Client: The target is a bacterial PTS EIIA type-4 domain-containing protein: MTGIVICHKSLAFDLIETASTILGHKEDLHGFSNEKITTEEAVTQIKSLIKTIGDPENVVFMVDLQGGNCWTIAKILTRSHSGYFVLSGVNLPMIFSFLTKKNQLSALDLIHTIEKDAHRGILLEP

The starting antibody Fv, numbered sequentially along each chain, is: VH: DVKLVESGGGLVKLGGSLKLSCAASGFTFSKYLMSWVRQTPEKRLELVATINKKGKALYHPDTMKGRFTISRDNAKNTLYLQMSSLKSEDTALYYCARISIPHGFSIDYWGQGTTLTVSS VL: DVVMTQTPLSLPVSLGDPASISCRSSQSALYSGNIYLLHWYLQKPGQSPKLLIYKASDRFSGVPDKFSGSGSGTDFTLKISRVEAEDQGVYFCSQSQFDKSTFGGGTKLEIK

In silico complex, binder last:
């Protein structure tokens, strides 16, 4: 499974670097920003990235905002490929779950697990 | 320690063939994109070919298309370049190169190179 | 293909002086956001090239902080704050837009 984080500004890169610092790796995880690029240019650029990394059968796009431009870019990419998935509301727990479990689970089990773990990482205390 | 050791270079006549090898050690070879880069006698650097982790060639310049074939054997940690129909302009020092995606698809390690000389 | 143009081609410099090398690409080196797939390599005499700066401004492991990269779009600069004898060699810029890396013609830095 390959993960592509798509966010506004530098958020995708900062999330990935934060997770990599804590976990010691960022294997199969790539960042992308919609800044200074049209939706069409972004789709073309991400397709080129996917080709270069080996045309993975399964990709999960983790985006910042449902319905936002990053979400739209990801949805366009999923329309032509049944093995591509979109999760919105990306956070560190989602990325930690992806990086720690990507080699243990099937593609479908992984995407459901990382969605669940993203929610489980949000707790009101006390 | 990362090591890339090229071999198989030499003197070849116009139209001849040669196979280059690169022995990799000190890292998980099967997890990296690899490439061949050549340095001409004028010291210019040119990408020859790139290969993904699964052994699919991603790039061949049009001038080399059909003449050069990049391949890898992940069980032997070895990268190959099969060259045929050699021309005088193929005379160069050929580097084995490891591509690092975290470093922006840059070449983070180069071998020492092996020299190919094409004579008339 | 993306053409990389370096200036100057030859850079004689006095020991201890700063140096600056320019690289221009025929197309934007932008990957995404503020990430540029523009890199600098140093080839010392008799050696293979070594990665110096990646993604325009990030120093590779073990590279001294006297080396700094900057730039955006199509125009990039490598600066050396104080040149020493060990910094002599040919500096190459390169863009790596995925599977089609291209290289500049090199800048030969020498102590005069």
């Amino acid at each position: 499974m390959t993960g592509i984080v798509i966010c506004h500004k530098s958020l995708a890169f900062d999330l990935i670097e934060t997770a990599s610092t804590i976990l010691g790796h960022k294997e199969d995880l790539h960042g992308f920003s919609n800044e200074k690029i049209t939706t069409e240019e972004a789709v073309t650029q991400i397709k080129s990235l996917i080709k270069t990394i080996g045309d993975p059968e399964n990709v999960v796009f983790m985006v910042d905002l449902q319905g936002g431009n990053c979400w739209t870019i990801a949805k366009i990419l999923t329309r032509s490929h049944s093995g591509y998935f979109v999760l919105s509301g990306v956070n560190l727990p989602m990325i930690f779950s992806f990086l720690t479990k990507k080699n243990q689970l099937s593609a479908l089990d992984l995407i459901h697990t990382i969605e669940k773990d993203a929610h489980r990482g949000i707790l009101l205390e006390p | 320690d990362v090591k890339l050791v090229e071999s198989g270079g030499g003197l070849v006549k116009l139209g001849g063939s040669l196979k280059l090898s690169c022995a990799a050690s000190g890292f998980t070879f099967s997890k990296y994109l690899m490439s061949w880069v050549r340095q001409t006698p004028e010291k210019r650097l040119e990408l020859v070919a790139t290969i993904n982790k699964k052994g699919k060639a991603l790039y061949h310049p049009d001038t080399m298309k059909g003449r050069f074939t990049i391949s890898r054997d992940n069980a032997k940690n070895t990268l190959y370049l099969q060259m045929s129909s050699l021309k005088s302009e193929d005379t160069a020092l050929y580097y084995c190169a490891r591509i690092s995606i975290p470093h922006g698809f840059s070449i983070d390690y180069w071998g020492q190179g092996t020299t190919l000389t094409v004579s008339s | 293909d993306v053409v990389m143009t370096q200036t100057p081609l030859s850079l004689p410099v006095s020991l201890g002086d700063p140096a600056s090398i320019s690289c221009r690409s025929s197309q934007s080196a932008l990957y995404s956001g503020n990430i540029y797939l523009l890199h600098w390599y140093l080839q010392k005499p008799g050696q293979s090239p070594k990665l110096l700066i990646y993604k325009a401004s990030d120093r590779f492991s073990g590279v001294p902080d006297k080396f700094s990269g900057s730039g955006s779009g199509t125009d990039f600069t490598l600066k050396i704050s104080r040149v020493e004898a060990e910094d002599q060699g040919v500096y190459f810029c390169s863009q790596s837009q995925f599977d089609k890396s291209t290289f500049g013609g090199g800048t030969k830095l020498e102590i005069k």

Consultant: Every structure and binding effect here, however plausible, is computed rather than measured.

Client: Would you keep or drop a variant with VH L to H at position 33 and K to L at position 53?

Consultant: Drop it; predicted binding suffers badly. In the baseline, VH L33 grazes target T52, and VH K53 forms a salt bridge with target D28. Leucine cannot supply that charge, but the variant has no reliable pose, so blame is uncertain.

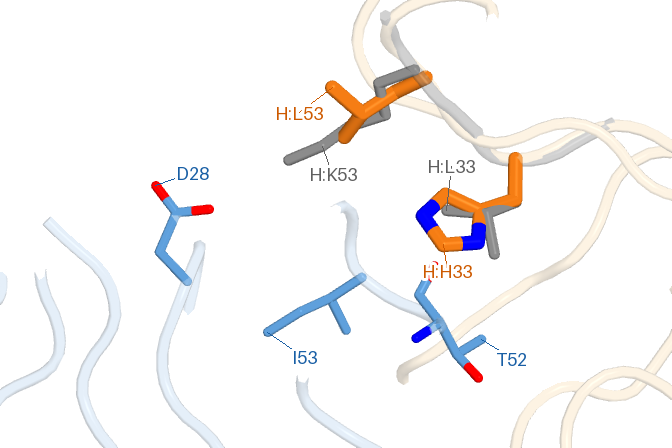
VH L33H and K53L overlaid on the baseline pose near target D28 and T52, with old side chains gray, new ones orange and target residues blue. Dashes in these pictures mark polar contacts in a single prediction; some don't hold up in repeat predictions, and the text doesn't count them.

Client: What do VL G to A at position 33 and I to V at position 35 do to the interaction?

Consultant: They loosen it greatly in the prediction, leaving no dependable pose. VL G33 sits beside target S33 and E35, where a methyl group may not fit. Shortening VL I35 could also weaken its packing against target F13.

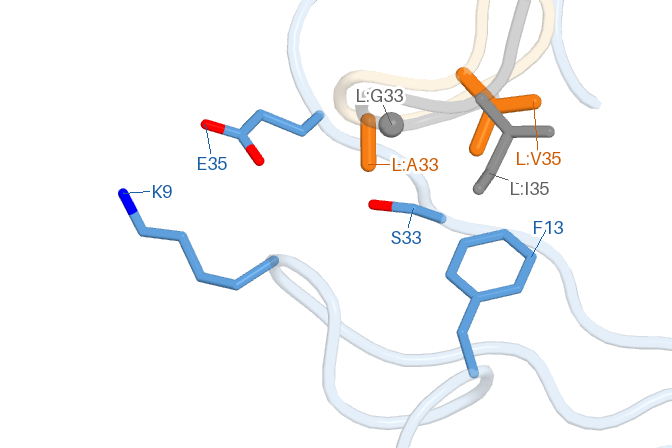
VL G33A and I35V near target F13, S33 and E35.

Client: With VH N to W at position 52 and VL Y to F at position 31, does the variant retain less affinity?

Consultant: Yes, far less is predicted, and its placement is uncertain. VL Y31 packs against target F13 and F32 and hydrogen-bonds to target G31's backbone, presumably through the hydroxyl that phenylalanine lacks. Tryptophan may also crowd target T52 and G54, which VH N52 only brushes.

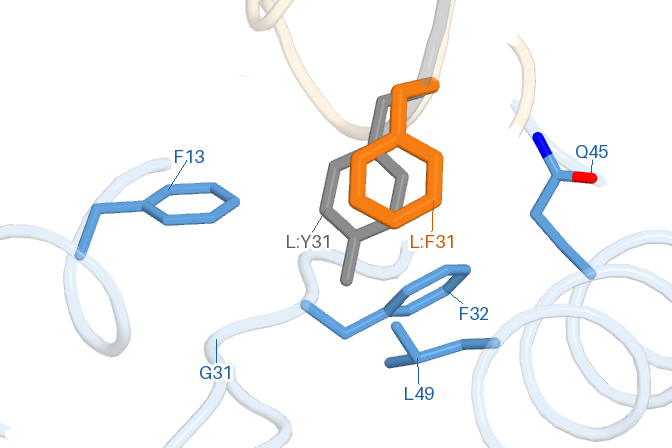
VL Y31F overlaid on the baseline pose near target F13, G31 and F32.

Client: Is the binder improved by VL Y to A at position 31 and I to L at position 35?

Consultant: It appears not; modelled binding worsens sharply, with no convincing pose. Both original residues rest against target F13, so removing the ring and reshaping its neighbor plausibly undoes that hydrophobic patch.

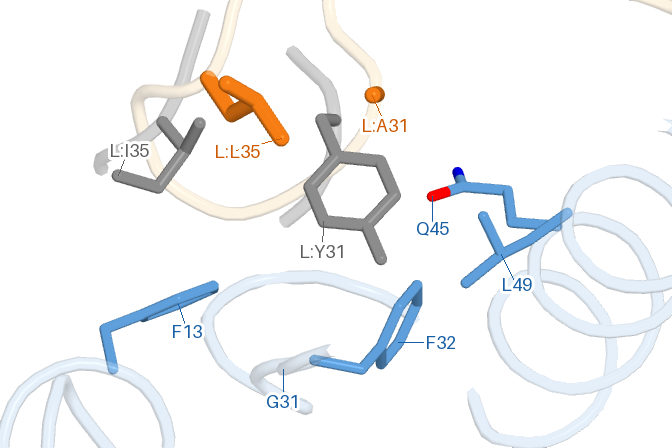
VL Y31A and I35L near target F13 and F32.

Client: Stronger or weaker, with VL S to I at position 32 and G to Y at position 33?

Consultant: Much weaker, by prediction, and no pose is trustworthy. VL S32 lies against target F32 and hydrogen-bonds to target S33's backbone. This stretch of CDR-L1 may run too close to the target for bulky replacements.

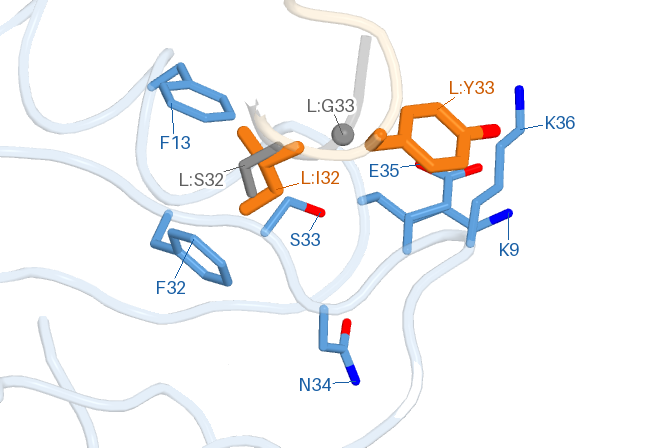
VL S32I and G33Y overlaid on the baseline pose near target F32, S33 and E35.

Client: Keep or drop VH L to I at position 33 with K to F at position 56?

Consultant: Drop it; computed binding falls steeply, without a settled pose. Phenylalanine cannot reproduce VH K56's salt bridge to target D55, and isoleucine's branching may fit poorly near target T52.

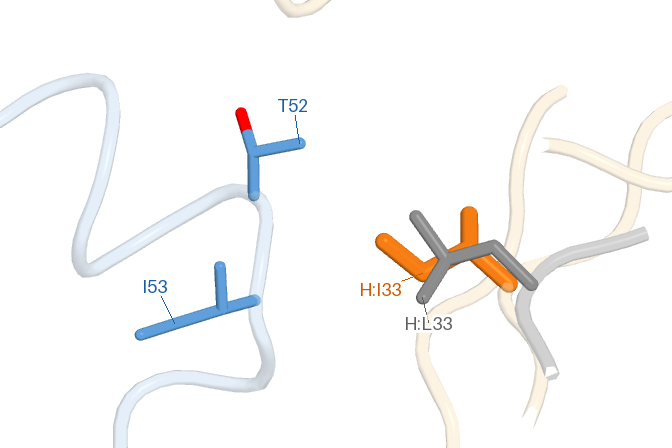
VH L33I near target T52 and I53.

Client: Say what VH K to R at position 53 and P to Y at position 102 do to the interaction.

Consultant: They are predicted to tighten it, making this the baseline. In CDR-H3, VH P102 packs only against target K26; tyrosine also reaches target H30 and hydrogen-bonds to the backbone of target K26 and D28. VH R53 trades the salt bridge with target D28 for packing and a backbone hydrogen bond at target I53.

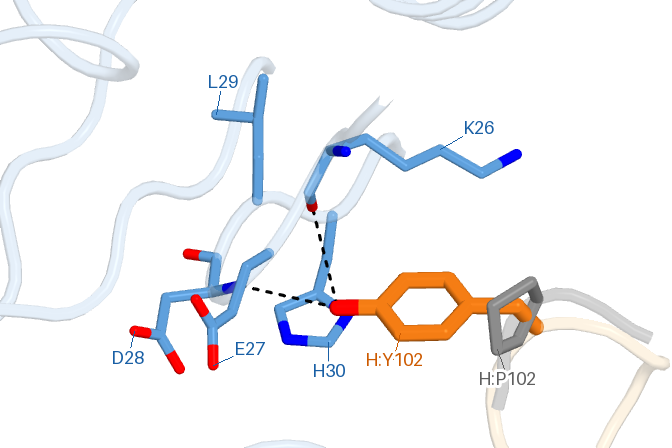
VH P102Y near target K26, D28 and H30.

Client: Does VH K to N at position 31 with F to I at position 105 retain less affinity?

Consultant: Yes, much less is expected. VH position 31 loses its salt bridge to target E27. The ring of VH F105 covers target L49 and T52, whereas isoleucine scarcely reaches T52. Either loss could matter.

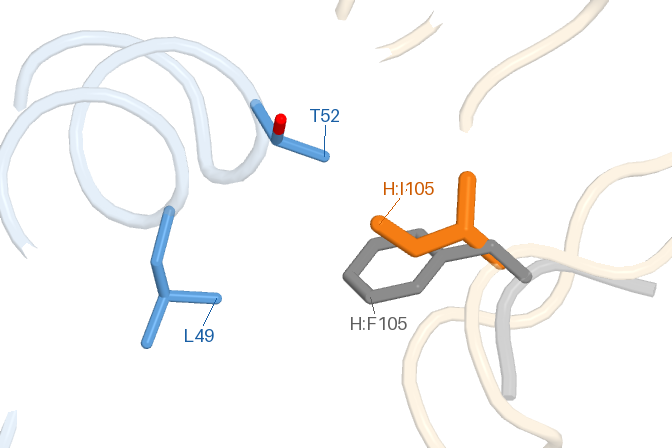
VH F105I near target L49 and T52.

Client: Do VH N to S at position 52 and R to K at position 53 improve the binder?

Consultant: It appears not; predicted binding is about unchanged, so the baseline stays. Serine gives up faint contacts with target K51, T52 and G54, while lysine loses the hydrogen bond and most packing at target I53. Those contacts seem dispensable here.

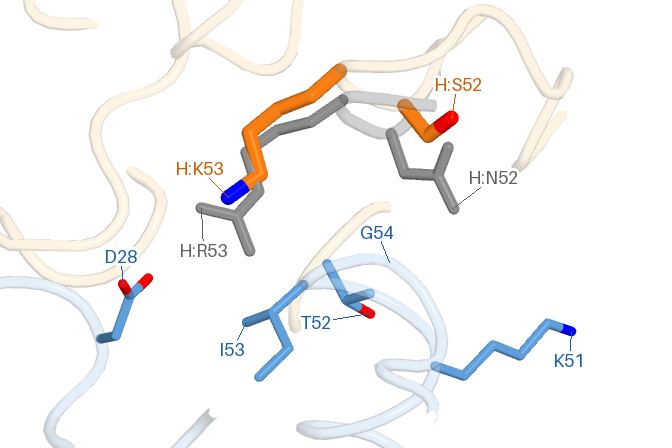
VH N52S and R53K near target T52, I53 and G54.

Client: Pick the word for VH L to K at position 33 with VL L to W at position 30: stronger or weaker?

Consultant: Far weaker in the model, with no credible pose. VH L33 now packs against target T52, where a charge may be unwelcome. VL L30 only skims target Q45, but tryptophan could overfill its space.

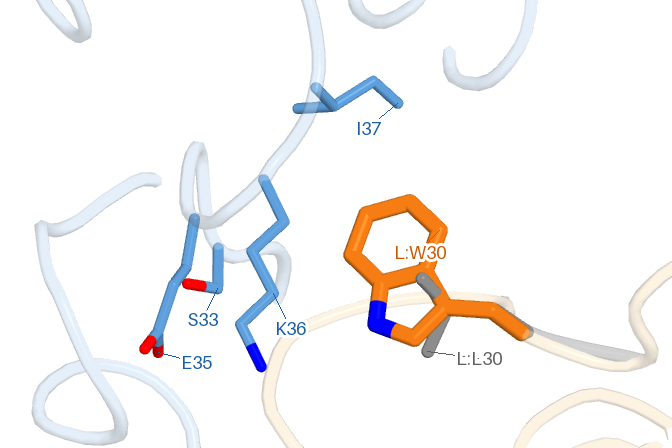
VL L30W overlaid on the baseline pose near target K36 and I37.

Client: Would you keep VH K to V at position 54 with VL D to A at position 99?

Consultant: Keep it as the baseline; predicted binding improves. Valine packs against target G54, where lysine made a backbone hydrogen bond. VH N52 and Y102 gain hydrogen bonds to the backbone of target K51 and L29, respectively, although VL Y31 loses its bonds to target G31 and Q45. VL position 99 has no steady contact either way, so any effect there is probably indirect.

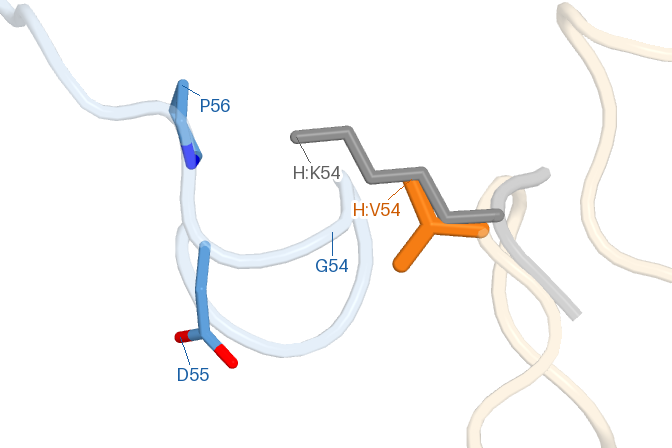
VH K54V near target G54 and D55.

Client: How do VH K to L at position 31 and VL Y to F at position 36 affect the interaction?

Consultant: The model has them loosening it. VH position 31 again loses its salt bridge to target E27, and VL position 36 loses a light touch on target K36. A new salt bridge from VH R53 to target D28 apparently cannot compensate.

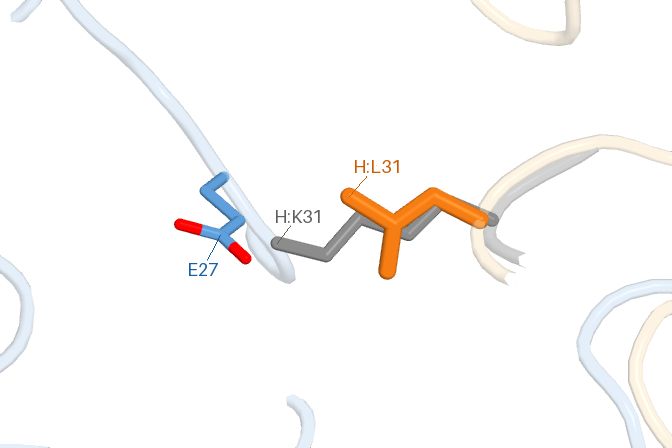
VH K31L near target E27.

Client: Is less affinity retained with VH L to R at position 58 and VL G to Q at position 33?

Consultant: Yes, far less is predicted, and the pose is unresolved. Arginine puts a positive charge where VH L58 packs against target K51 and T52, risking repulsion. Glutamine may disturb the backbone-to-backbone hydrogen bond between VL G33 and target E35.

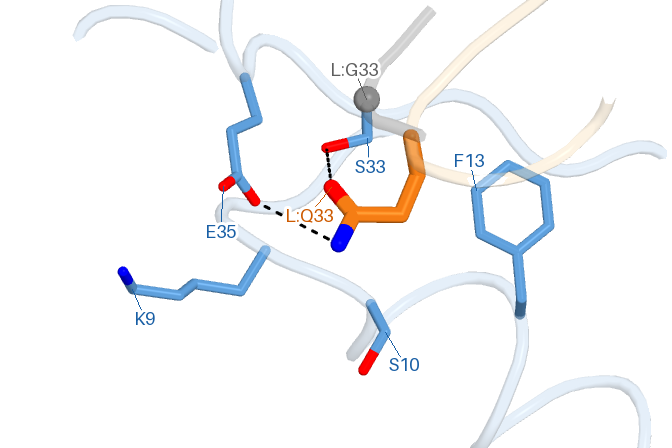
VL G33Q near target S33 and E35.

Client: Is the binder improved by VH R to Y at position 53 and VL F to L at position 98?

Consultant: It appears not; computed binding worsens. Tyrosine still packs against target I53 but loses the hydrogen bond. VL F98 lies on the target helix at T44, Q45 and S48, while leucine only grazes Q45 and S48.

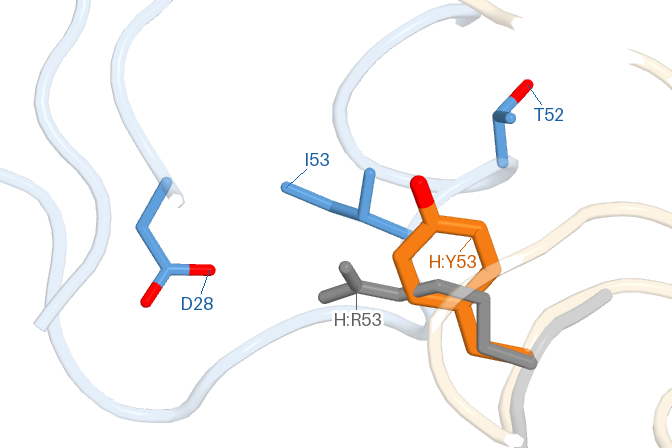
VH R53Y near target D28 and I53.

Client: Stronger or weaker, with VH R to K at position 53 and VL Q to N at position 97?

Consultant: Neither; the prediction is about equal, and the baseline stands. Lysine keeps only the packing at target I53. The shorter asparagine loses its hydrogen bond to target Q45, but VL Y31 regains its own, perhaps compensating. Lysine's repeated tolerance suggests VH Y102 drove the earlier gain.

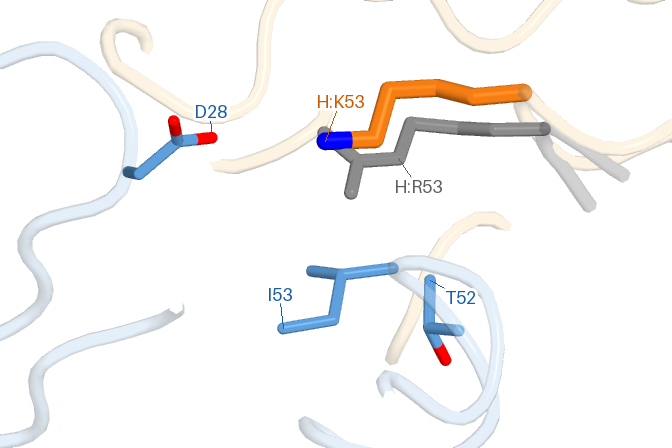
VH R53K near target D28 and I53.

Client: Keep or drop VH L to A at position 33 with VL F to Q at position 98?

Consultant: Keep it; predicted binding improves greatly. Glutamine replaces ring packing with a hydrogen bond to target Q45, suiting that polar stretch of helix. Alanine eases away from target T52, possibly making room for VH N52, which now packs against target G54. Neither replacement is tested alone.

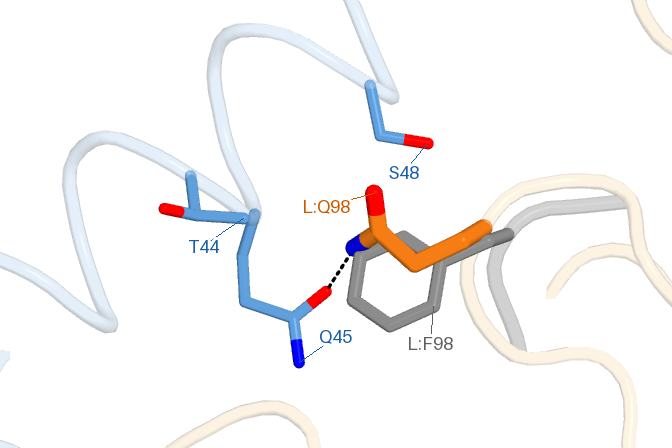
VL F98Q near target T44, Q45 and S48.

Client: Which design is best overall?

Consultant: That one, with a confidently modelled interface and far better predicted binding than the start. It carries VH A33, R53, V54 and Y102, plus VL Q98 and A99: VH: DVKLVESGGGLVKLGGSLKLSCAASGFTFSKYAMSWVRQTPEKRLELVATINRVGKALYHPDTMKGRFTISRDNAKNTLYLQMSSLKSEDTALYYCARISIYHGFSIDYWGQGTTLTVSS VL: DVVMTQTPLSLPVSLGDPASISCRSSQSALYSGNIYLLHWYLQKPGQSPKLLIYKASDRFSGVPDKFSGSGSGTDFTLKISRVEAEDQGVYFCSQSQQAKSTFGGGTKLEIK

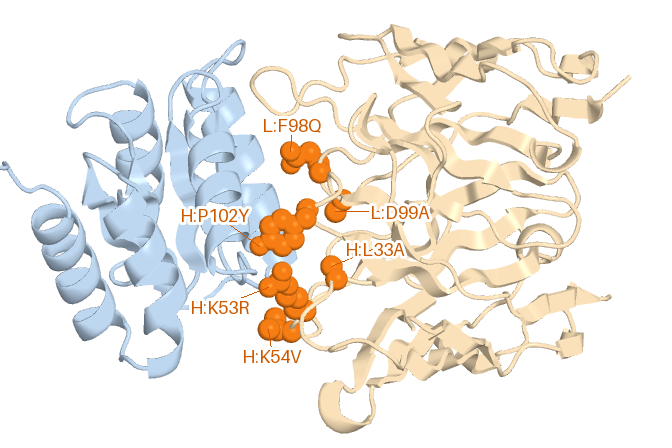
The final complex, with target pale blue, binder pale orange and changed side chains as orange spheres.

Client: What does this target want from a binder?

Consultant: The predictions favor hydrophobic packing around target L49 and T52, from VH L58, I101 and F105, and hydrogen bonds to target Q45, notably from glutamine at VL 98. The target's K26 to H30 stretch suits tyrosine at VH 102, and target E27 suits lysine at VH 31. They also favor VL Y31 and I35 against the target's F32 and F13, small residues at VL 32, VL 33 and VH 33, valine at VH 54, and arginine or lysine at VH 53.

Avoid enlarging VL G33, adding charge beside target T52, or removing the lysines at VH 31 and 56. Since all replacements come in pairs, each preference remains an inference.